Side-chain replacements in a minibinder against a type III pantothenate kinase

A helical lysine, with a charged tip on a long hydrocarbon stem, marks the site examined here on the type III pantothenate kinase from Nautiliaceae. The enzyme phosphorylates pantothenate at the start of coenzyme A biosynthesis.

Target sequence: MNNEKLILVDIGNTNFHIWENGYIYDLKQADKLEGRVFYISVNEKKEKEFLSLNPDAVNLKEYVKFDTDYKKLGIDRIMACKTVEIGTVIDAGSAVTVDFMKKGKHLGGIIFPGIFAYKKAFATISDKLNKDFRKPDDFPISTEEALWSGSIGSIICMIEKYGIKPVYLTGGDGKYLNQFIDGIYIEDLVFKGMKQTLIENGKWRMYNEK

Starting sequence of the 64-residue minibinder: DPMTPQELRHEMASLLLDMPLELRFVLEESDGVSAEELRRQFQEIIERYQQKAQAIIEEAEASQ

This is the structural model for those sequences.
């Protein structure tokens, strides 16, 4: 039969994020997938490994249309924003990316280190800075509060300056940041963008709504 | 297994992002489709999403 199952793959720097039959799961290493595979990638090495096992997989980068003046905007950021007509999109992974949308146009975005990257950078500077982060009640008056303020606090400040409601969060640390940022966590936000791209190009089938 | 108020908010927001995708699909495939059939397809989507929203509400209330 020619009724292939649709599989969406987001190839990240750390994990392969898979959408299959309404389920989302991660793989540390490439694996052969049984179905019609569409993907995006931000990592050339992992992409080559994936394609060696999935030679018929189709890269969605060539099909996406997205209204932005941001030169060479990453495909992962495009897909996270694709379904958002208005709002702020935060993808909290290896980096924390913040992108701003209004009337379907991408207004720009900001890249911060991810939470692990912040902690690693501080610990590399000094063992005295190898500490947990803690949100202050007011002015930061401890190292833990100062580290939180210089990292997560900085992200919040830029959202206050440029942010457009509603705020959407996704990515592995999205729920963590949602403790401090009043927003809506959407686990599959990137996959919703990939679905919209497929629909716009006449390649989407409603296989998973049965 | 209890659904928190925050989880309810996120589930509803996800439905609101999904429904336009289904409506877009109907419109992209509408060449040659009568206005009557298009209205029927939209109504089916509306009813399905009402049922999905109701199921989420019922799950949240059962977690009360």
């Amino acid at each position: 039969m020619n009724n292939e199952k649709l599989i969406l793959v987001d190839i990240g720097n750390t994990n392969f994020h898979i959408w299959e039959n309404g389920y989302i799961y991660d793989l540390k290493q490439a694996d052969k997938l049984e179905g019609r595979v569409f993907y995006i990638s931000v990592n050339e090495k992992k992409e080559k490994e994936f394609l060696s096992l999935n030679p018929d997989a189709v890269n969605l980068k060539e099909y996406v249309k997205f209204d932005t003046d941001y030169k060479k905007l990453g495909i992962d950021r495009i897909m996270a924003c694709k379904t958002v007509e208005i709002g702020t999109v935060i993808d909290a992974g290896s980096a924390v990316t913040v992108d701003f949308m209004k009337k379907g146009k991408h207004l720009g975005g900001i890249i911060f280190p991810g939470i692990f990257a912040y902690k690693k950078a501080f610990a590399t500077i000094s063992d005295k800075l190898n500490k947990d982060f803690r949100k202050p009640d007011d002015f930061p008056i401890s190292t833990e509060e100062a580290l939180w303020s210089g990292s997560i606090g900085s992200i919040i400040c830029m959202i206050e300056k440029y942010g457009i409601k509603p705020v959407y969060l996704t990515g592995g640390d999205g729920k963590y940041l949602n403790q401090f940022i009043d927003g809506i966590y959407i686990e599959d936000l990137v996959f919703k963008g990939m679905k919209q791209t497929l629909i716009e190009n006449g390649k989407w089938r409603m296989y998973n709504e049965k | 297994d209890p659904m928190t108020p925050q989880e309810l908010r996120h589930e509803m927001a996800s439905l609101l992002l999904d429904m336009p995708l289904e409506l877009r699909f109907v419109l992209e495939e509408s060449d040659g489709v009568s206005a009557e059939e298009l209205r029927r397809q939209f109504q089916e989507i509306i009813e399905r999403y009402q049922q999905k929203a109701q199921a989420i509400i019922e799950e949240a209330e059962a977690s009360q």

All structures and effects on binding were computed, and none was measured. At each step, a script made replacements in the running best, and the variant was compared with that design. Replacements always refer to the binder and lay in its first helix unless stated otherwise.

Step 1. Arg9Ser and Arg24Ile left predicted binding about unchanged. Both removed a positive charge, one in exchange for a small hydroxyl side chain and the other for a branched hydrocarbon. Neither the starting design nor the variant could be placed reliably on the target, so no contacts could be compared. The starting design remained the running best.

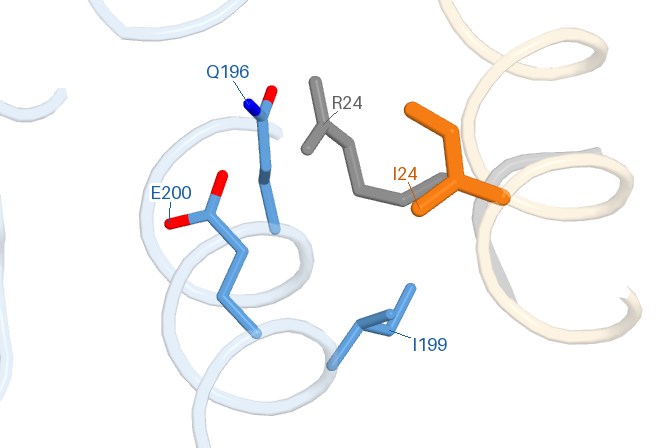
Arg24Ile is shown with target Gln196, Ile199 and Glu200, with the old side chain in gray, the new one in orange and target residues in blue. Each close-up shows one of several predicted models, with close polar atoms joined by dashes; the text goes by what most predictions agree on, which may be fewer bonds.

Step 2. Leu17Gln and Phe25Leu gave a poorer predicted binder. Position 17 became polar and position 25 lost its aromatic ring. The loss of hydrophobic surface may have mattered, but the binding mode remained uncertain.

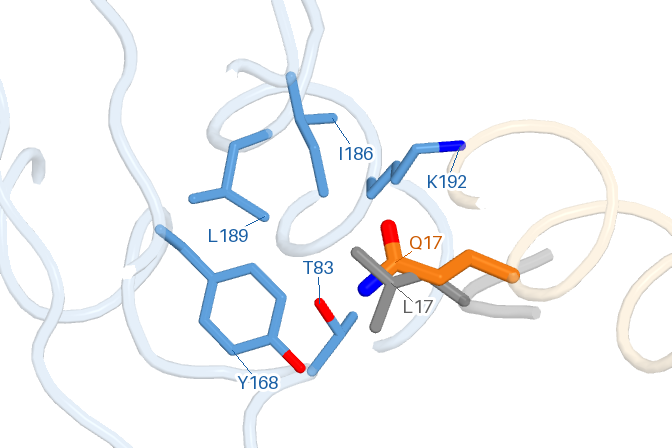
Leu17Gln is shown with target Thr83, Tyr168, Ile186, Leu189 and Lys192.

Step 3. With Ala13Trp and Leu17Tyr, predicted affinity decreased. These positions lay one helical turn apart, so the pair put large rings side by side on the same face. Crowding was a possible cause, although there was no dependable structure in which to check it.

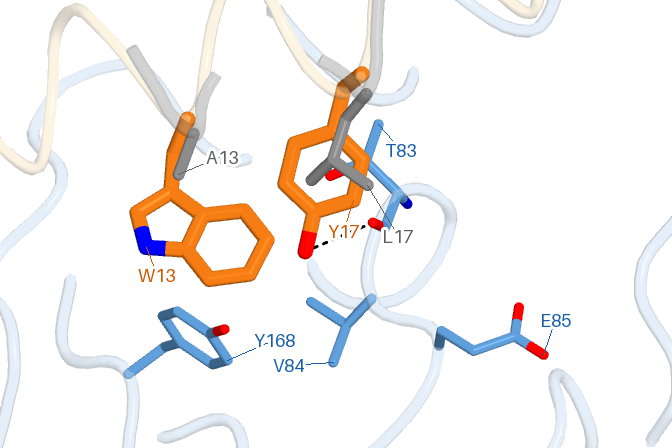
Ala13Trp and Leu17Tyr are shown with target Thr83, Val84, Glu85 and Tyr168, with the old binder overlaid on the new pose.

Step 4. Arg9Asn and Asp18Trp reduced predicted binding. A positive side chain became a short neutral amide, and a negative one became a bulky indole. Both positions lost the ability to form salt bridges, but with the binder's location unsettled, no particular contact could be blamed.

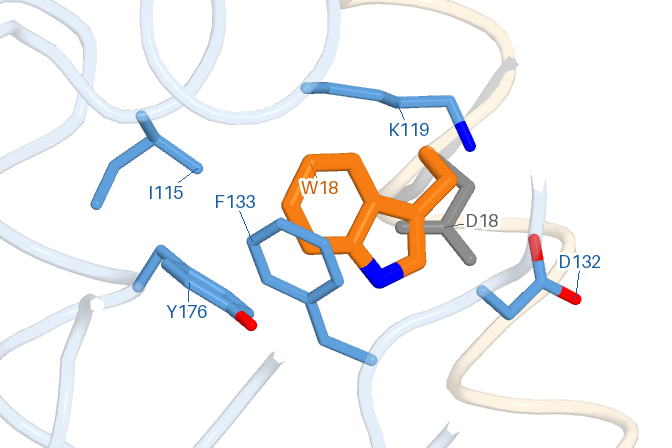
Asp18Trp is shown with target Ile115, Lys119, Phe133 and Tyr176, with the old binder overlaid on the new pose.

Step 5. Gln6Met, together with Lys52Glu in the second helix, lowered predicted affinity. The first exchanged a hydrogen-bonding amide for a nonpolar chain, and the second reversed a charge. The modelled complex was too uncertain to explain the result.

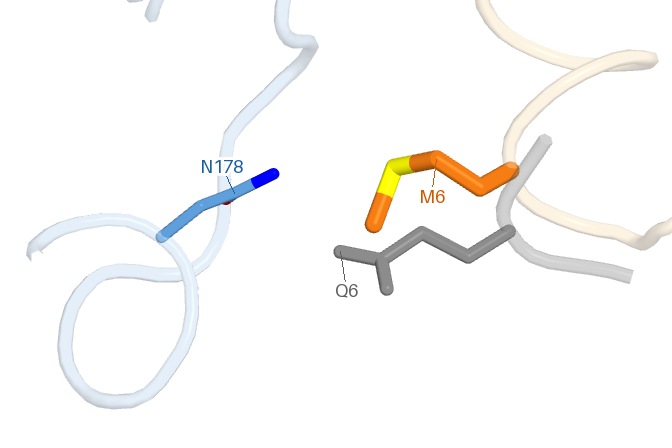
Gln6Met is shown with target Asn178.

Step 6. The variant carrying Ser14Tyr and Glu22Asn was a poorer predicted binder. It had a much larger side chain at position 14 and lacked the negative charge at position 22. Again, no well-defined interface emerged.

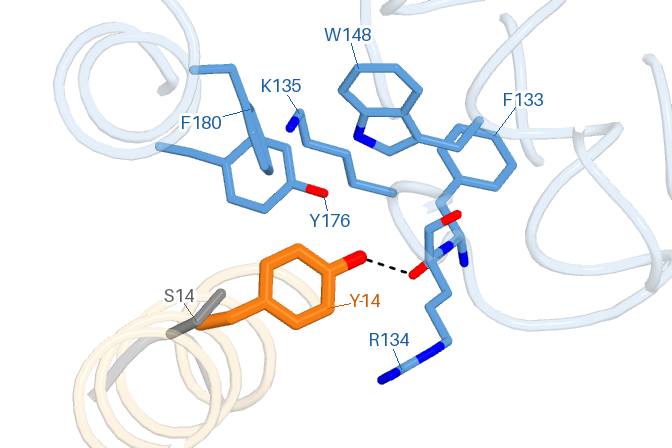
Ser14Tyr is shown with target Phe133, Trp148, Tyr176 and Phe180, with the old binder overlaid on the new pose.

Step 7. After Asp18Trp and Arg24Asn, predicted binding was reduced, and the binder still had no clear placement. Tryptophan at position 18 had now accompanied a decline with different partners. This suggested that it was unfavorable, though it was never tested alone.

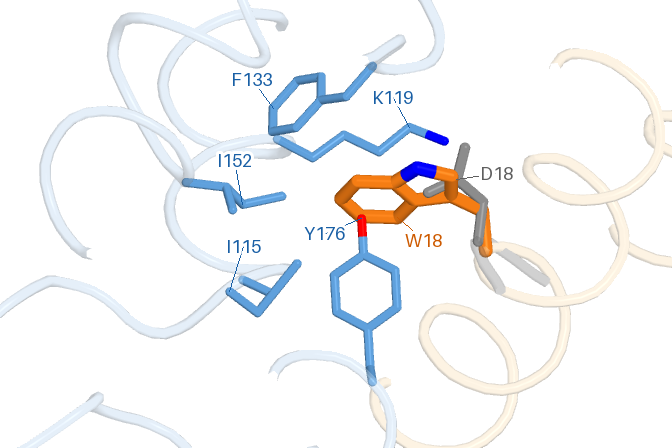
Asp18Trp is shown with target Ile115, Lys119, Phe133, Ile152 and Tyr176, with the old binder overlaid on the new pose.

Step 8. Ala13Phe and Leu21Glu decreased predicted affinity. As in step 3, a ring took the place of the methyl group at position 13, while a hydrophobic side chain two turns away became charged. Without trustworthy contacts, either remained a plausible cause.

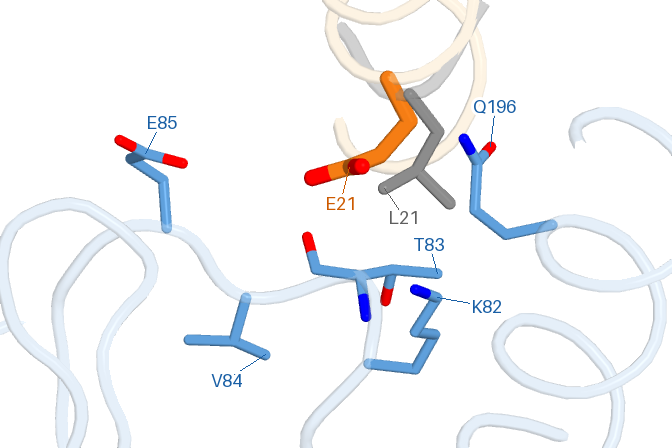
Leu21Glu is shown with target Lys82, Thr83, Glu85 and Gln196, with the old binder overlaid on the new pose.

Step 9. Glu28Trp and the second-helix replacement Arg48Tyr produced a poorer predicted binder. Both traded a charge for an aromatic ring. Such rings can bury much surface, but here they did not settle the binder into a defined position.

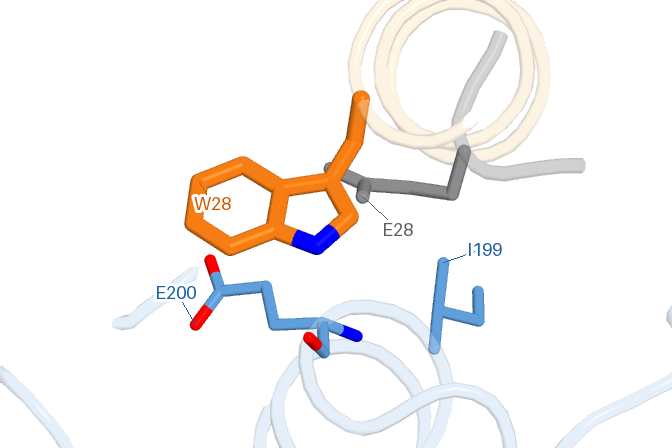
Glu28Trp is shown with target Ile199 and Glu200.

Step 10. With Glu22Met and Arg24Ser, predicted binding was reduced. An acid became a flexible nonpolar chain, and a long basic side chain became short and neutral. No reliable contacts were available to account for the decline.

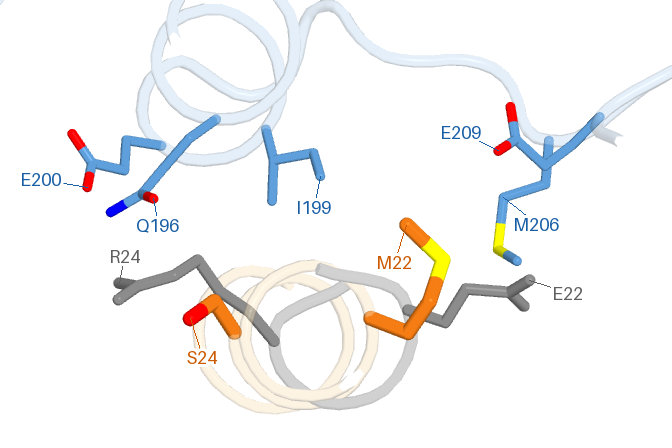
Glu22Met and Arg24Ser are shown with target Gln196, Ile199, Glu200, Met206 and Glu209.

Step 11. Leu17Ile and Arg24Val lowered predicted affinity. Both introduced beta-branched side chains, which generally favor a helix less than leucine or arginine does, but the complex remained too uncertain to establish a cause. The starting design was still the running best.

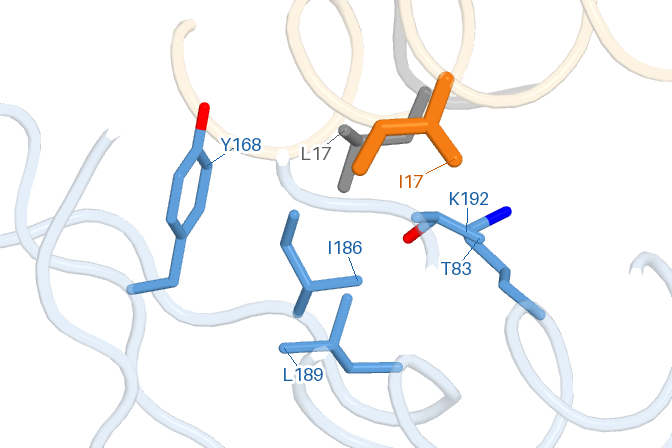
Leu17Ile is shown with target Thr83, Tyr168, Ile186, Leu189 and Lys192.

Step 12. Ala13Val and Pro20Arg improved predicted binding, and the variant became the running best. The binder now took up a well-defined position, with its Val13 against target Ile184 and its Arg20 hydrogen-bonded to the backbone of target Thr83. Valine may have supplied nonpolar bulk that fitted where the earlier rings did not. Removing proline, which lacks a backbone amide hydrogen, may also have made the helix more regular. The contributions could not be separated.

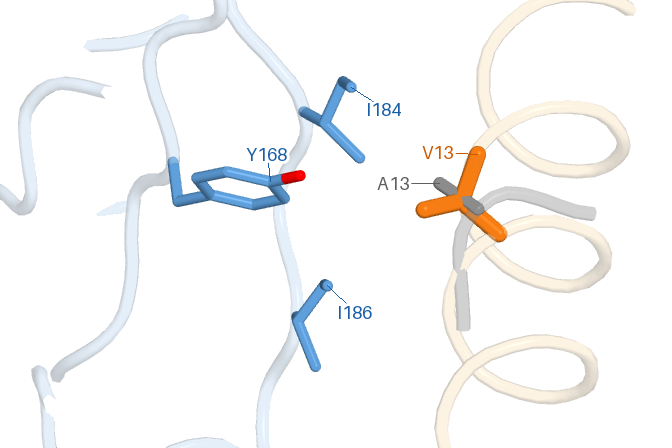
Ala13Val is shown with target Tyr168, Ile184 and Ile186.

Step 13. With Arg24Leu and Phe25Asp, predicted affinity increased, and both were carried forward. Binder Arg24 had touched and hydrogen-bonded to target Gln196 and formed a salt bridge with target Glu200. Leucine gave up the polar bonds and lay against target Gln196 and Ile199. Binder Phe25 had contacted target Ile199, Trp204 and Met206, and aspartate kept all but Met206. Elsewhere, binder Arg20 exchanged its bond to target Thr83 for a salt bridge with Glu85 and a hydrogen bond to Gln196, while binder Glu28 reached target Ile199. Fuller coverage of this hydrophobic isoleucine may have helped outweigh the losses.

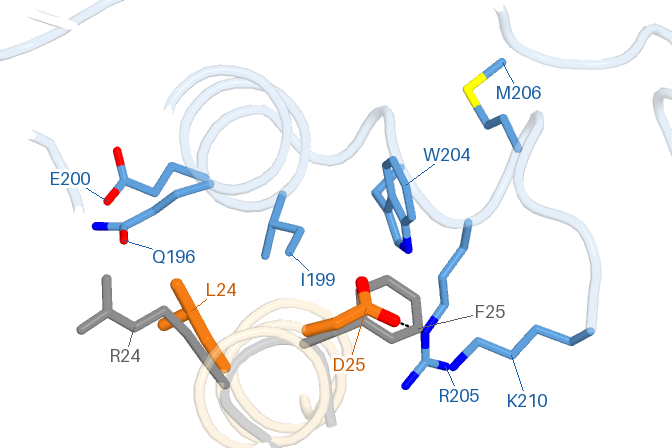
Arg24Leu and Phe25Asp are shown with target Gln196, Ile199, Glu200, Trp204, Arg205 and Met206.

Step 14. His10Met and Asp25Glu gave a poorer predicted binder and were discarded. Binder His10 had hydrogen-bonded to the target backbone at Gly183 and Tyr185 and rested against Ile184 and Tyr185. Methionine, whose side chain cannot donate a hydrogen bond, kept only the packing with Tyr185. The longer acid at position 25 still touched target Ile199 but lost Trp204. Either loss could have caused the decline.

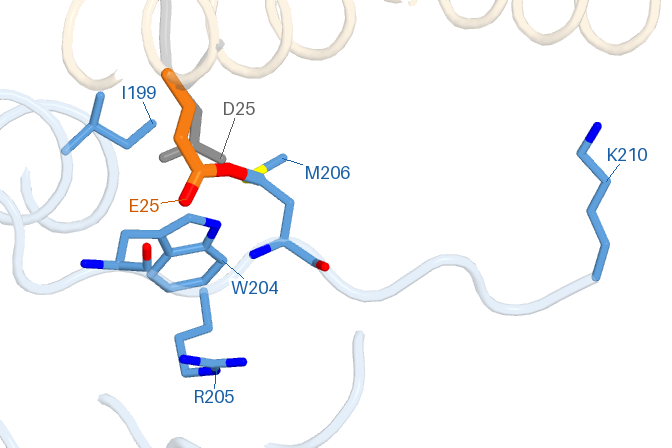
Asp25Glu is shown with target Ile199, Trp204, Arg205, Met206 and Lys210.

Step 15. His10Ser and Glu11Arg yielded a better predicted binder, the new running best. Serine lost histidine's contacts with target Gly183 and Ile184 but, unlike methionine, retained both the packing and the backbone hydrogen bond at Tyr185. Binder Gln6 gained hydrogen bonds to the side chain and backbone of target Asn178, while binder Glu28 lost contact with target Glu200. The smaller polar residue may have let this end of the helix seat more favorably. Position 11 had no persistent target contact before or after, so any effect of its charge reversal was presumably indirect.

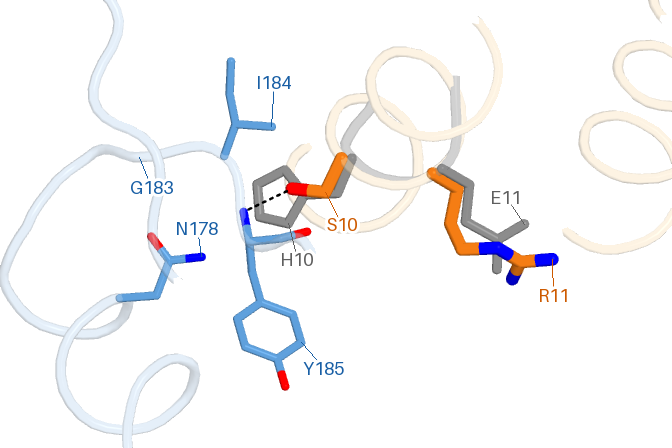
His10Ser and Glu11Arg are shown with target Asn178, Gly183, Ile184 and Tyr185.

Step 16. After Leu17Ile and Glu22Asp, predicted binding was improved, and both were kept. Isoleucine preserved leucine's packing against target Lys192, the helical lysine of the site, and added target Thr83. Binder Glu22 had lacked a steady partner, whereas the shorter aspartate formed a salt bridge with target Lys195. Binder Leu21 gained target Thr83 and lost Ile199, binder Glu28 regained target Glu200, and binder Gln6 lost its bond to the backbone of target Asn178. Leu17Ile had accompanied a decline in step 11, so either its value depended on the surrounding sequence or its partners drove the outcomes.

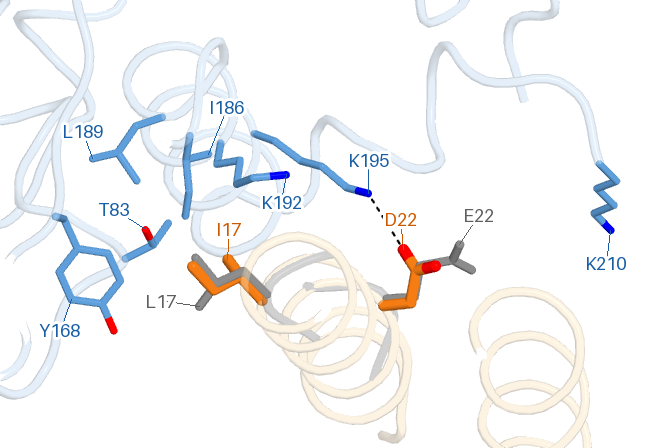
Leu17Ile and Glu22Asp are shown with target Thr83, Ile186, Leu189, Lys192 and Lys195.

Step 17. Asp18Tyr and Leu21Glu sharply decreased predicted affinity and were not retained. Binder Asp18 had formed a salt bridge with target Lys192, and binder Leu21 had nestled among target Thr83, Lys192, Lys195 and Gln196. The variant could no longer be placed with confidence. Tyrosine removed the lysine's charge partner, and glutamate probably put a charge where the nonpolar parts of those target side chains had been covered. This agreed with steps 4, 7 and 8, although none isolated either position.

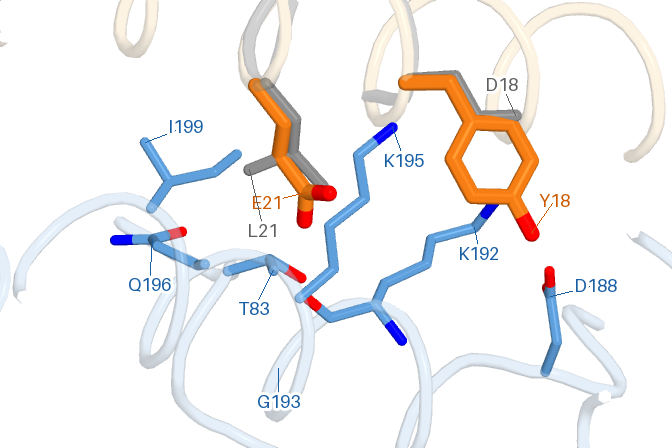
Asp18Tyr and Leu21Glu are shown with target Thr83, Asp188, Lys192, Lys195 and Gln196, with the variant overlaid on the earlier design's pose.

Step 18. With Val26Ala and Glu28Val, predicted binding was essentially unchanged, and the running best stayed as it was. Position 26 only grazed target Arg205 with either side chain. Valine at position 28 kept glutamate's contact with target Ile199 but lost that with Glu200. Both positions therefore appeared tolerant, unless opposing effects had cancelled.

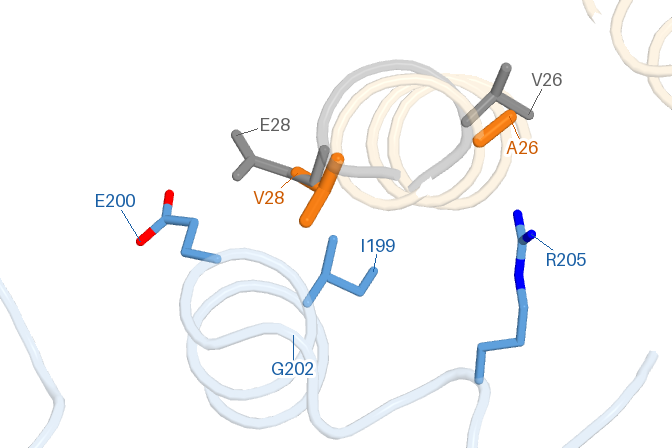
Val26Ala and Glu28Val are shown with target Ile199, Glu200, Gly202 and Arg205.

The overall best was the design from step 16, a far better predicted binder than the starting design, with a confidently modelled interface. It carried His10Ser, Glu11Arg, Ala13Val, Leu17Ile, Pro20Arg, Glu22Asp, Arg24Leu and Phe25Asp.

Final sequence: DPMTPQELRSRMVSLLIDMRLDLLDVLEESDGVSAEELRRQFQEIIERYQQKAQAIIEEAEASQ

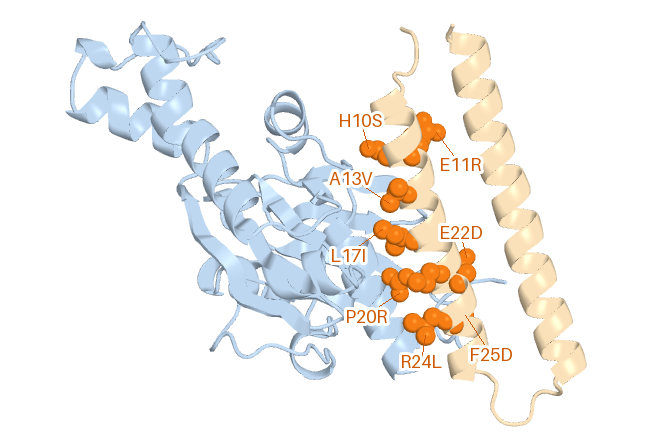
The whole final complex is shown with the target in pale blue, the binder in pale orange and the side chains that differ from the start as orange spheres.

Against this target, the predictions favored a single binding helix with a stripe of medium-sized aliphatic side chains. Binder Val13 covered target Ile184, binder Ile17 and Leu21 shared target Thr83 and Lys192, and binder Leu24 met target Gln196 and Ile199. Beside this stripe, they favored short acids facing the target's basic residues: binder Asp18, Asp22 and Asp25 formed salt bridges in the final model with target Lys192, Lys195 and Arg205, respectively. Binder Glu28 and Glu29 added packing at the edge of the site.

The favored design also offered hydrogen-bonding side chains to the target's loops. Binder Gln6 bonded to target Asn178, binder Arg9 to target Asp182 and the Gly183 backbone, and binder Ser10 to the backbone of target Tyr185. Binder Arg20 again reached the backbone of target Thr83, and the small binder Ser14 touched target Ile186 while bonding to Lys192.

Because replacements came in pairs, preferences at single positions remained inferences. Within that limit, the predictions argued against aromatic rings at binder positions 13, 14 and 17, a side chain unable to hydrogen-bond at 10, and proline at 20. They argued most strongly against combining an aromatic at 18 with an acid at 21, and favored meeting target Lys192 with both an opposite charge and hydrophobic packing.